# A helical minibinder against a CsbD-like protein

The surface this binder covers is a mostly helical patch on a CsbD-like domain-containing protein from Hyphomicrobiales, where aromatic side chains lie among acidic and basic ones. Every structure and outcome here is a computed view of the interface, and none is a laboratory measurement.

Target sequence: MDWDRIEQNWDQVKYRVRDQWGKFTFDDLWQISGNREQLERKLKERYGFHEDFAKKQVDDWYEKAQSWPDTKGPARWQGY

Starting binder, 75 residues: PSVEELLKLLSPSVRKAVIKALIKIIKKKKKIGKKKDIEKIIRKAYKKLYKTIKSKKDKEILDDIFVKFAKELLA

Structure prediction before any mutation:
């Protein structure tokens, strides 16, 4: 799964992001809007992470996201 | 924790304001068919409440409430 599918499904994915990173506010999730760079920036802002560690956090989370049922094939994301 | 359990953690005046806002959102959801329109209403209600809350603890509880409420309402 590429990042475009995260962005396309942000309405649902943002709650999984909040499950992962509880320091994000409700409004932070809207500001991120599925943009990877914005997610990394918010990690630096809320957690004080250095740039490389923020990127690693997103990479690790993205690896897990590929195995979730709601990130499988376009029909599952679009029809459910 | 449930939305109801989280509401109990708020100070009484803040809890009353939040409950009133959530009920308004539920009533509007019955009238509005699109999830994106409902999400905009939820976000607007959140921002209004957030501005009026002084306590950092109550602001954090508000975030938890709105994340869980939106997830459940739009599931």
């Amino acid at each position: 799964m590429d990042w475009d599918r995260i962005e396309q499904n942000w309405d649902q994915v943002k709650y999984r992001v909040r499950d992962q990173w509880g320091k994000f506010t409700f409004d932070d999730l809207w500001q991120i809007s599925g943009n990877r760079e914005q997610l990394e920036r918010k990690l630096k802002e809320r957690y004080g992470f250095h740039e490389d560690f923020a990127k690693k956090q997103v990479d690790d989370w993205y690896e897990k996201a590929q195995s979730w049922p709601d990130t499988k094939g376009p029909a599952r994301w679009q029809g459910y | 924790p449930s939305v109801e359990e989280l509401l109990k953690l708020l100070s009484p005046s803040v809890r009353k304001a939040v409950i009133k806002a959530l009920i308004k959102i539920i009533k509007k959801k019955k009238k509005i068919g699109k999830k994106k329109d409902i999400e905009k209403i939820i976000r607007k209600a959140y921002k209004k409440l957030y501005k009026t809350i002084k306590s950092k603890k109550d602001k954090e509880i508000l975030d938890d409430i709105f994340v869980k409420f939106a997830k459940e309402l739009l599931a």

The target presents the aromatic Y15, F26 and W30, the basic K14 and R18, the acidic D11, D19 and D27, and a loop residue, T25. The binder's helix 3 lies over F26, D27 and W30, while its helix 4 runs from T25 and F26 toward Y15 and D19. Each round mutates the binder that is the running best and is judged against it.

## Around target R18 and D27

Round 1 makes D64Y/F66S in helix 4. Binder D64 forms a salt bridge with target R18, and binder F66 rests against target F26. Predicted binding is weaker, and the variant has no reliable placement on the target. Losing either the charge pair or the aromatic contact could be responsible.

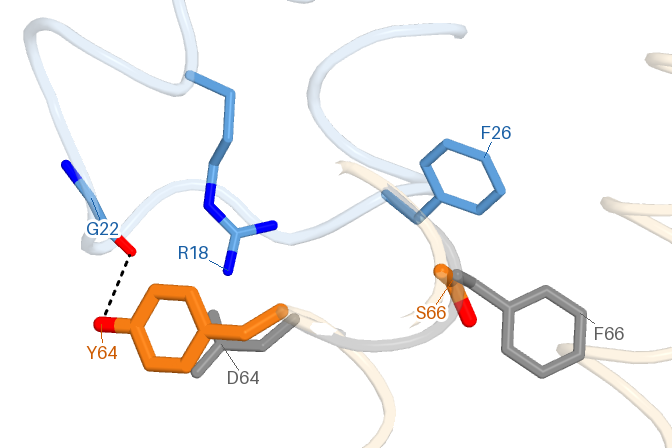
D64Y/F66S near target R18, G22 and F26, with old side chains in gray, new ones in orange and target residues in blue. The close-ups each come from a single predicted structure, whose polar contacts are dashed; the description keeps to bonds found in a majority of the models.

Round 2 reverses a charge in helix 3 with K47E, where the lysine only grazes target D27. The mutation is expected to hurt, and it leaves the binding geometry uncertain. A glutamate may repel D27, since charges act on each other even without close packing.

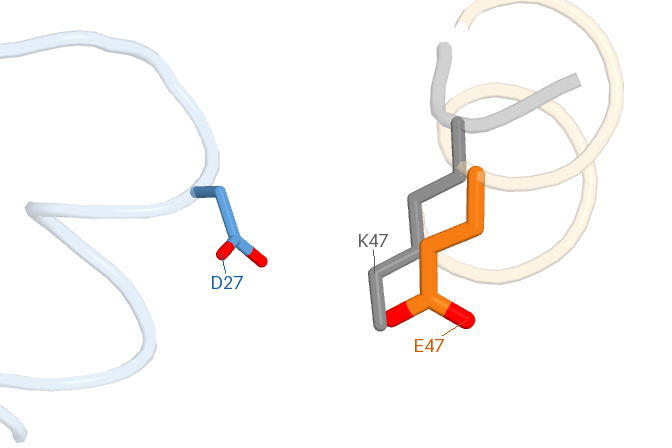
K47E beside target D27.

Round 3 tries D64Y alone, replacing the binder's partner for target R18. Predicted affinity decreases, with no dependable pose. This mutation is thus harmful even without F66S, probably because a bulky, neutral tyrosine cannot replace the salt bridge. The starting design remains the running best.

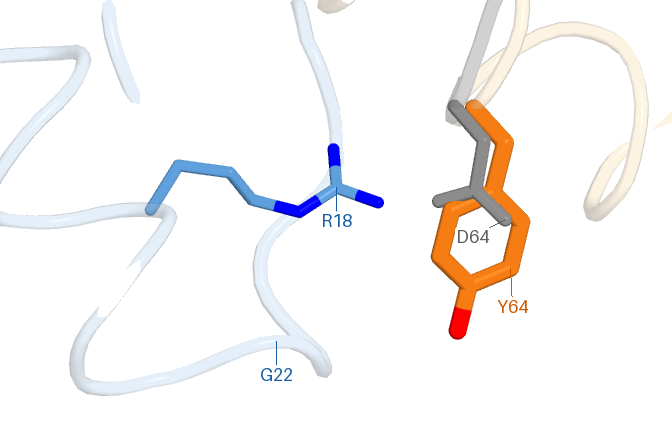
D64Y with target R18 and G22.

## Helix 4 opposite target K14 and Y15

Round 4 introduces A70E/E72D in helix 4. The small A70 sits against target Y15 and F26, while E72 has no lasting contact with the target. The pair is strongly favored by the calculation and becomes the running best.

Binder E70 keeps the packing against both rings and adds a salt bridge to target K14 and a hydrogen bond to target Y15. D72 remains unengaged, and in helix 3, binder K35 gains a salt bridge to target D11. Glutamate plausibly suits position 70 because its methylene groups can lie against rings while its carboxylate reaches polar partners. The contacts point toward E70, although the gain belongs to the pair.

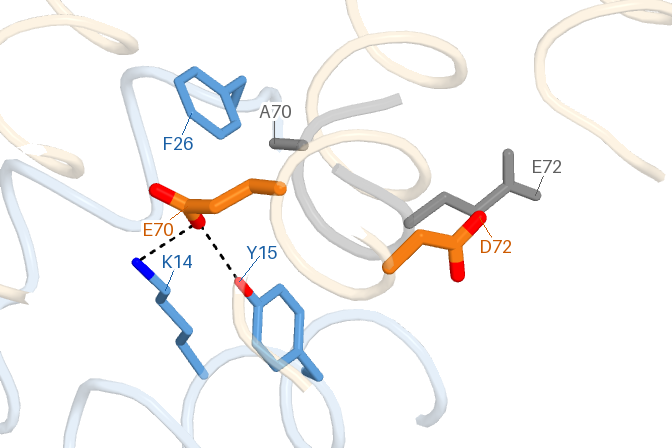
A70E/E72D with target K14, Y15 and F26.

Round 5 applies E70V/A75G to this new design. E70 engages target K14, Y15 and F26, whereas A75, at the binder's end, has no steady partner. Predicted binding is much weaker, and no clear pose emerges. Valine can make neither the salt bridge nor the hydrogen bond, a likely cause, though glycine may also loosen the end of the helix.

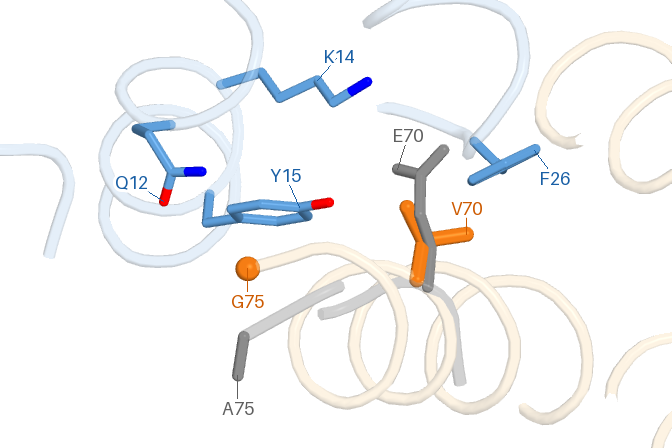
E70V/A75G with target Q12, K14, Y15 and F26.

Round 6 combines K35W/V67E. Binder K35 pairs with target D11, and V67 nestles among target Y15, R18 and F26. Predicted affinity decreases sharply, and the new contacts cannot be read with confidence. Burying a charge at position 67 could be costly even near an arginine, but the loss of K35 may matter too.

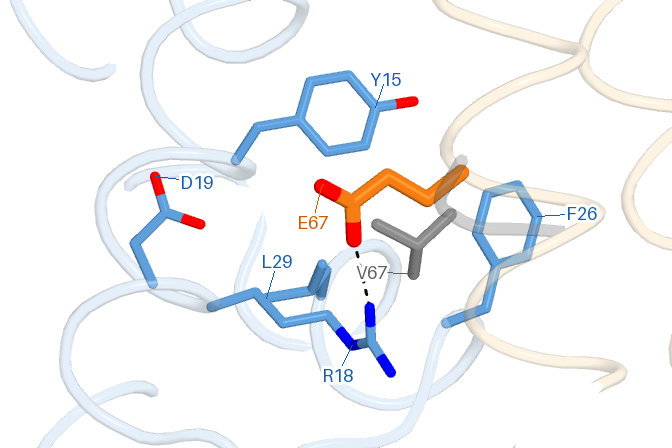
V67E among target Y15, R18, D19, F26 and L29.

## Target F26 and its neighbors

In round 7, the mutations are D63K/F66L. Binder D63, in helix 4, lies against target T25 and hydrogen-bonds to the backbone of target F26, a residue that binder F66 also touches. The calculation strongly disfavors the pair and cannot settle on a pose. Aspartate can accept a hydrogen bond from a backbone NH and lysine cannot, which may explain the loss. The leucine's share is unknown.

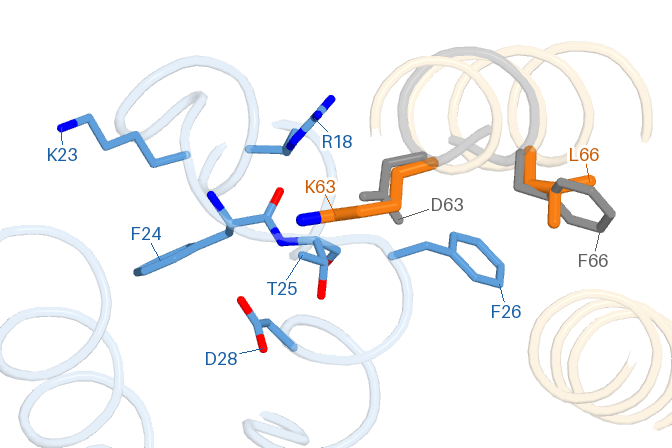
D63K/F66L laid onto the earlier design's pose, near target R18, T25 and F26.

Round 8 makes Y46M in helix 3, where the tyrosine leans on target F26. This is expected to hurt considerably. Methionine still touches F26, so the contacts alone do not explain the result. Perhaps a flat, rigid ring fits here in a way that a flexible chain cannot.

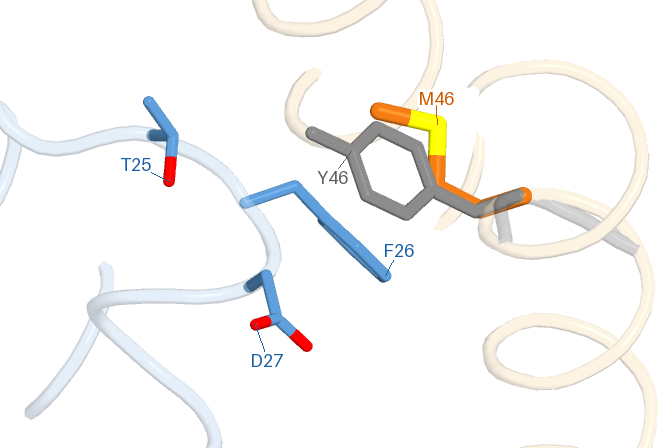
Y46M beside target T25, F26 and D27.

Round 9 tests E70Y, replacing the glutamate that bonds with target K14 and Y15 and lies against Y15 and F26. Predicted binding is far weaker, with no trustworthy placement. Aromatic neighbors do not guarantee that another ring will fit: tyrosine gives up the negative charge and may crowd the site.

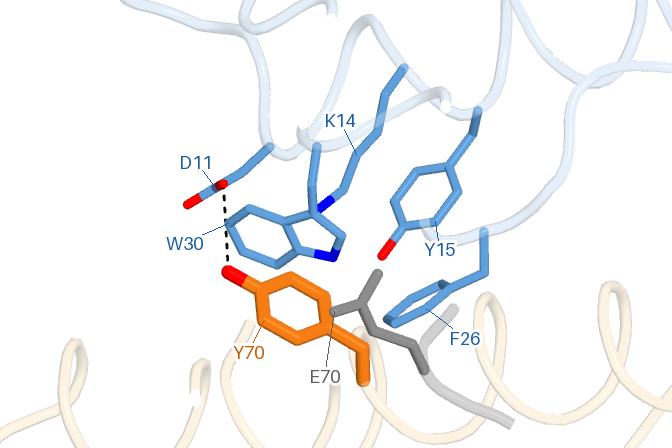
E70Y with target D11, K14, Y15, F26 and W30.

Round 10 pairs K40Y/D63Q. K40, in helix 3, has no stable target contact, while D63 holds target T25 and the F26 backbone. A large decrease in predicted affinity follows, and the pose is unresolved. Glutamine can accept a hydrogen bond, but it is uncharged and may be too long for this one. An effect of K40Y cannot be excluded.

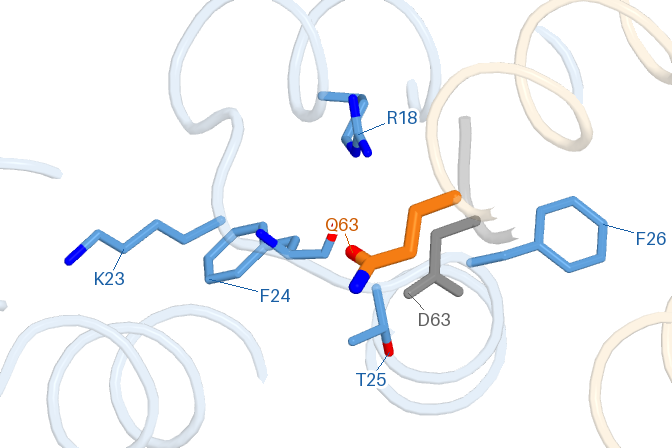
D63Q near target R18, T25 and F26.

## From target W30 across to the T25 loop

Round 11 shortens a helix 3 side chain with E39D. In the running best, E39 sits close to the like-charged target D11. The mutation is disfavored by the calculation. D39 lies against target W30 and no longer sits close to D11, so the contacts offer no clear reason for the loss.

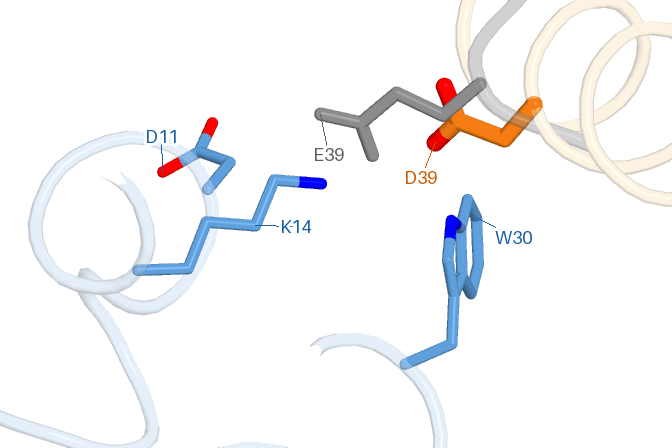
E39D with target D11, K14 and W30.

Round 12 turns acids into amides with D63N/D64N. D63 meets target T25 and the F26 backbone, and D64 pairs with target R18. Predicted binding is weaker. N63 preserves the contacts of the aspartate, while N64 holds R18 through a hydrogen bond in place of the salt bridge. Because the shapes hardly change, negative charge probably matters at one or both positions.

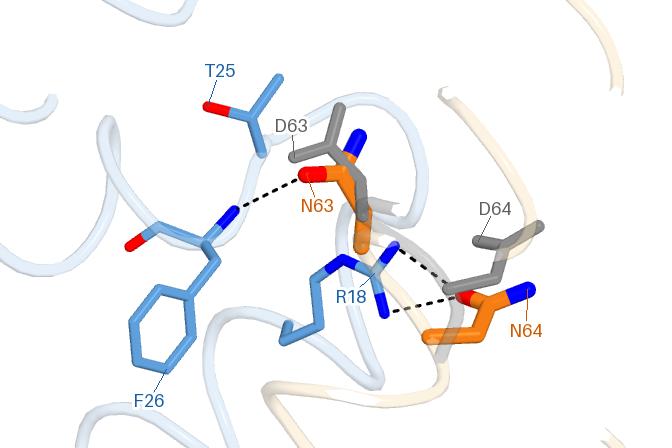
D63N/D64N beside target R18, T25 and F26.

Round 13 makes R43H in helix 3. The arginine paired with target D27 in the starting design, but in the running best it only rests on target W30. Predicted affinity increases, and H43 is carried forward alongside A70E/E72D. The histidine touches both F26 and W30 and hydrogen-bonds to D27. A compact polar ring seems well suited to a site bordered by aromatics and an acid.

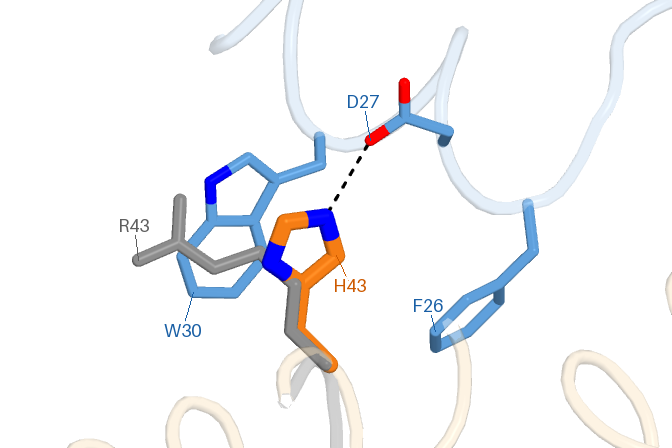
R43H among target F26, D27 and W30.

Round 14 tries K40Y/D63Y. Binder K40 now contacts target W30, and D63 still engages target T25 and the F26 backbone. The pair is expected to hurt greatly, and it yields no convincing pose. Tyrosine is probably too large to reproduce the close approach of aspartate to the backbone. As in round 10, however, K40Y could share the blame.

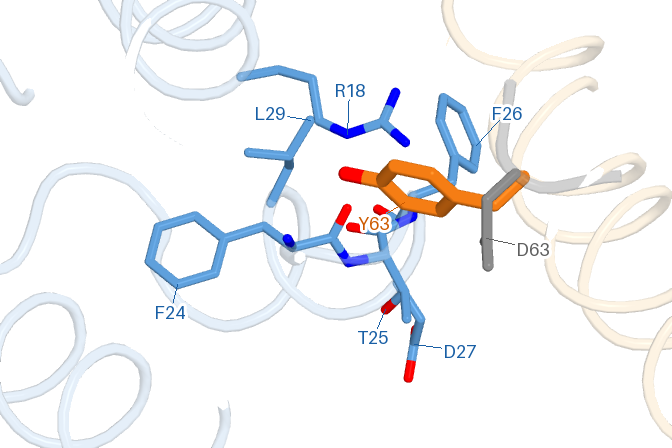
D63Y laid onto the earlier design's pose, near target R18, T25, F26 and D27.

Round 15 changes both helices with H43N/D63G. H43 contacts target F26, D27 and W30, while D63 sits at target T25 and the F26 backbone. Predicted binding is much weaker, and the binder's position becomes uncertain. Asparagine lacks the histidine ring, and glycine removes a hydrogen-bonding side chain while tending to destabilize helices. Either change could account for the result.

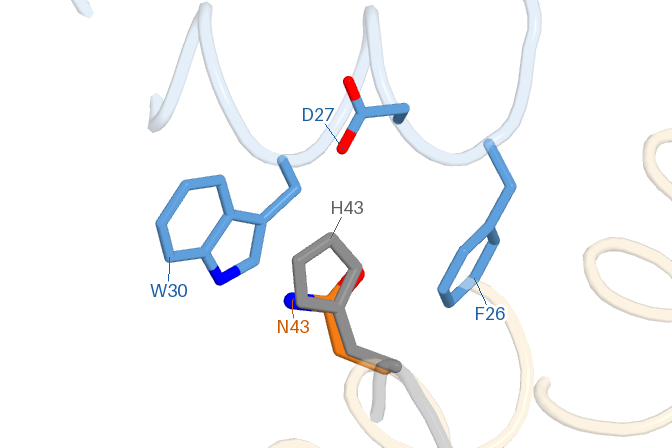
H43N with target F26, D27 and W30.

## The charges at target D11, K14 and D19

Round 16 introduces E39R/K71R. At this stage, binder E39 forms a salt bridge with target K14 but also lies near the acidic D11, and K71, in helix 4, rests against target Y15. The calculation favors the pair, and both mutations join the running best.

R39 lies against target D11 and forms a salt bridge with it, at the price of a like charge near K14. R71 keeps the Y15 contact and pairs with target D19, while binder K35 loses its bridge to D11. Each arginine finds an acidic partner, so either or both may supply the gain.

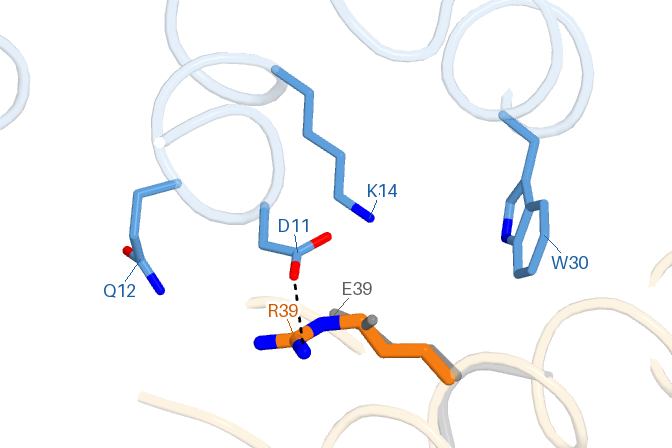
E39R with target D11, Q12, K14 and W30.

Round 17 makes R39K, exchanging the arginine that pairs with target D11, near K14, for another base. Predicted affinity decreases steeply. Lysine retains both the packing and the salt bridge with D11, so the contacts do not account for so large a loss. The broad guanidinium group of arginine may offer a geometry that lysine cannot match.

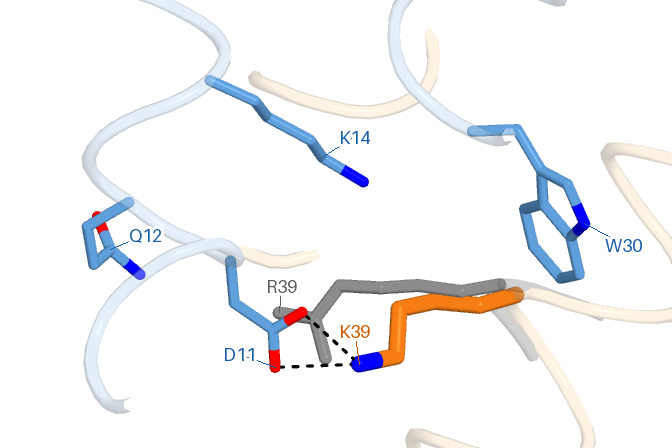
R39K with target D11, Q12, K14 and W30.

Round 18 combines R39G/F66Y, changing the binder's partner for target D11 and a ring that meets target F26. Predicted binding is weaker. G39 only brushes target W30, while Y66 maintains the contact with F26. The missing salt bridge is a plausible but incomplete explanation, since lysine kept that bridge and fared worse, and F66Y is not tested alone.

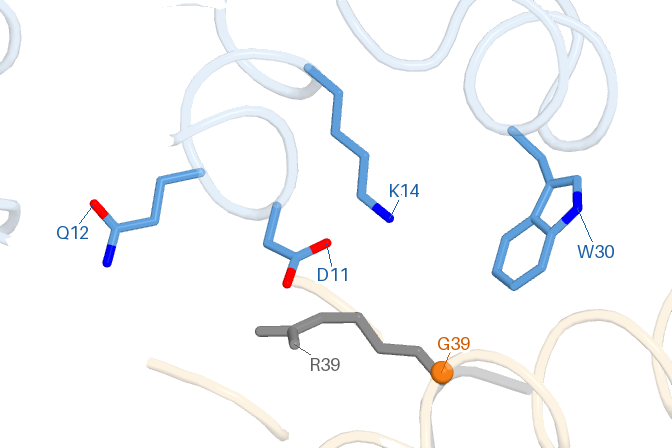
R39G with target D11, Q12, K14 and W30.

Round 19 reverses a charge with E70R. The glutamate pairs with target K14, hydrogen-bonds to Y15 and touches F26. The mutation is strongly disfavored by the calculation, which finds no reliable pose. Arginine would probably bring a positive charge up to K14, and like valine and tyrosine, it lacks the carboxylate that this site appears to prefer.

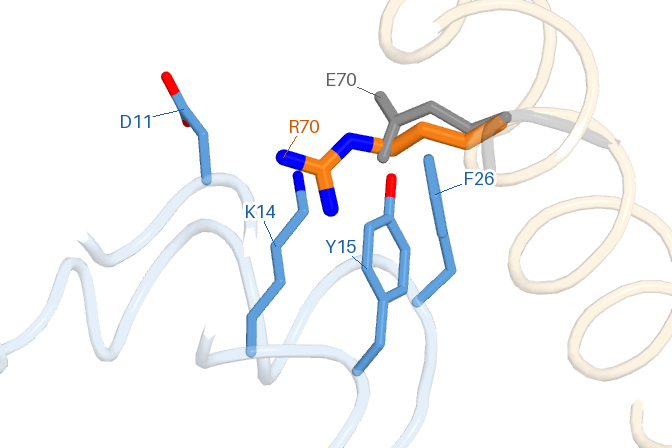
E70R laid onto the earlier design's pose, with target D11, K14, Y15 and F26.

## The whole interface

The best design overall is the one from round 16, carrying E39R/R43H/A70E/K71R/E72D. Its predicted binding is much stronger than that of the starting design, and its interface is modelled with confidence.

Final binder: PSVEELLKLLSPSVRKAVIKALIKIIKKKKKIGKKKDIRKIIHKAYKKLYKTIKSKKDKEILDDIFVKFERDLLA

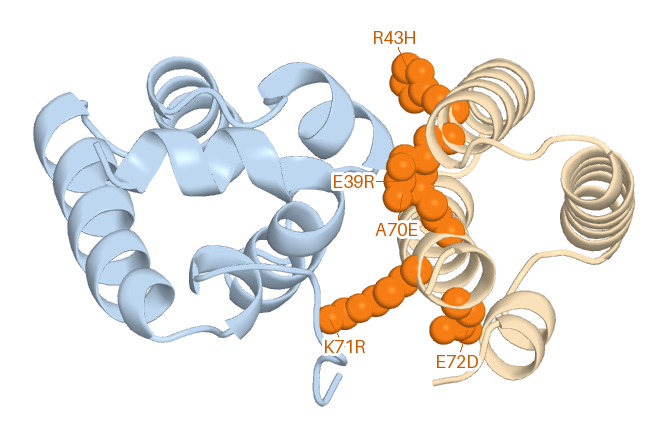
The final complex, with the target in pale blue, the binder in pale orange and the side chains that differ from the start as orange spheres.

The predictions favor a binder that surrounds target F26 with nonpolar surface, supplied here by I42, Y46, F66 and V67. Tyrosine is clearly preferred to methionine at position 46, whereas F66 and V67 were changed only in pairs and I42 is untested. Beside this cluster, the calculation prefers histidine to arginine at position 43, where it reaches target F26, D27 and W30.

Around that center, the predictions favor polar side chains matched in both charge and shape. On helix 4, these are a glutamate at 70 for target K14 and Y15, an aspartate at 64 for target R18, and an aspartate at 63 for target T25 and the F26 backbone. Arginines at binder positions 39 and 71, facing target D11 and D19, are favored together.

The changes to avoid, according to the calculation, are neutralizing or reversing those helix 4 acids, placing an acid at position 47 near target D27, and possibly putting a charge in place of V67. Conservative substitutions also deserve caution, as R39K and Y46M keep their main contacts and still greatly weaken predicted binding.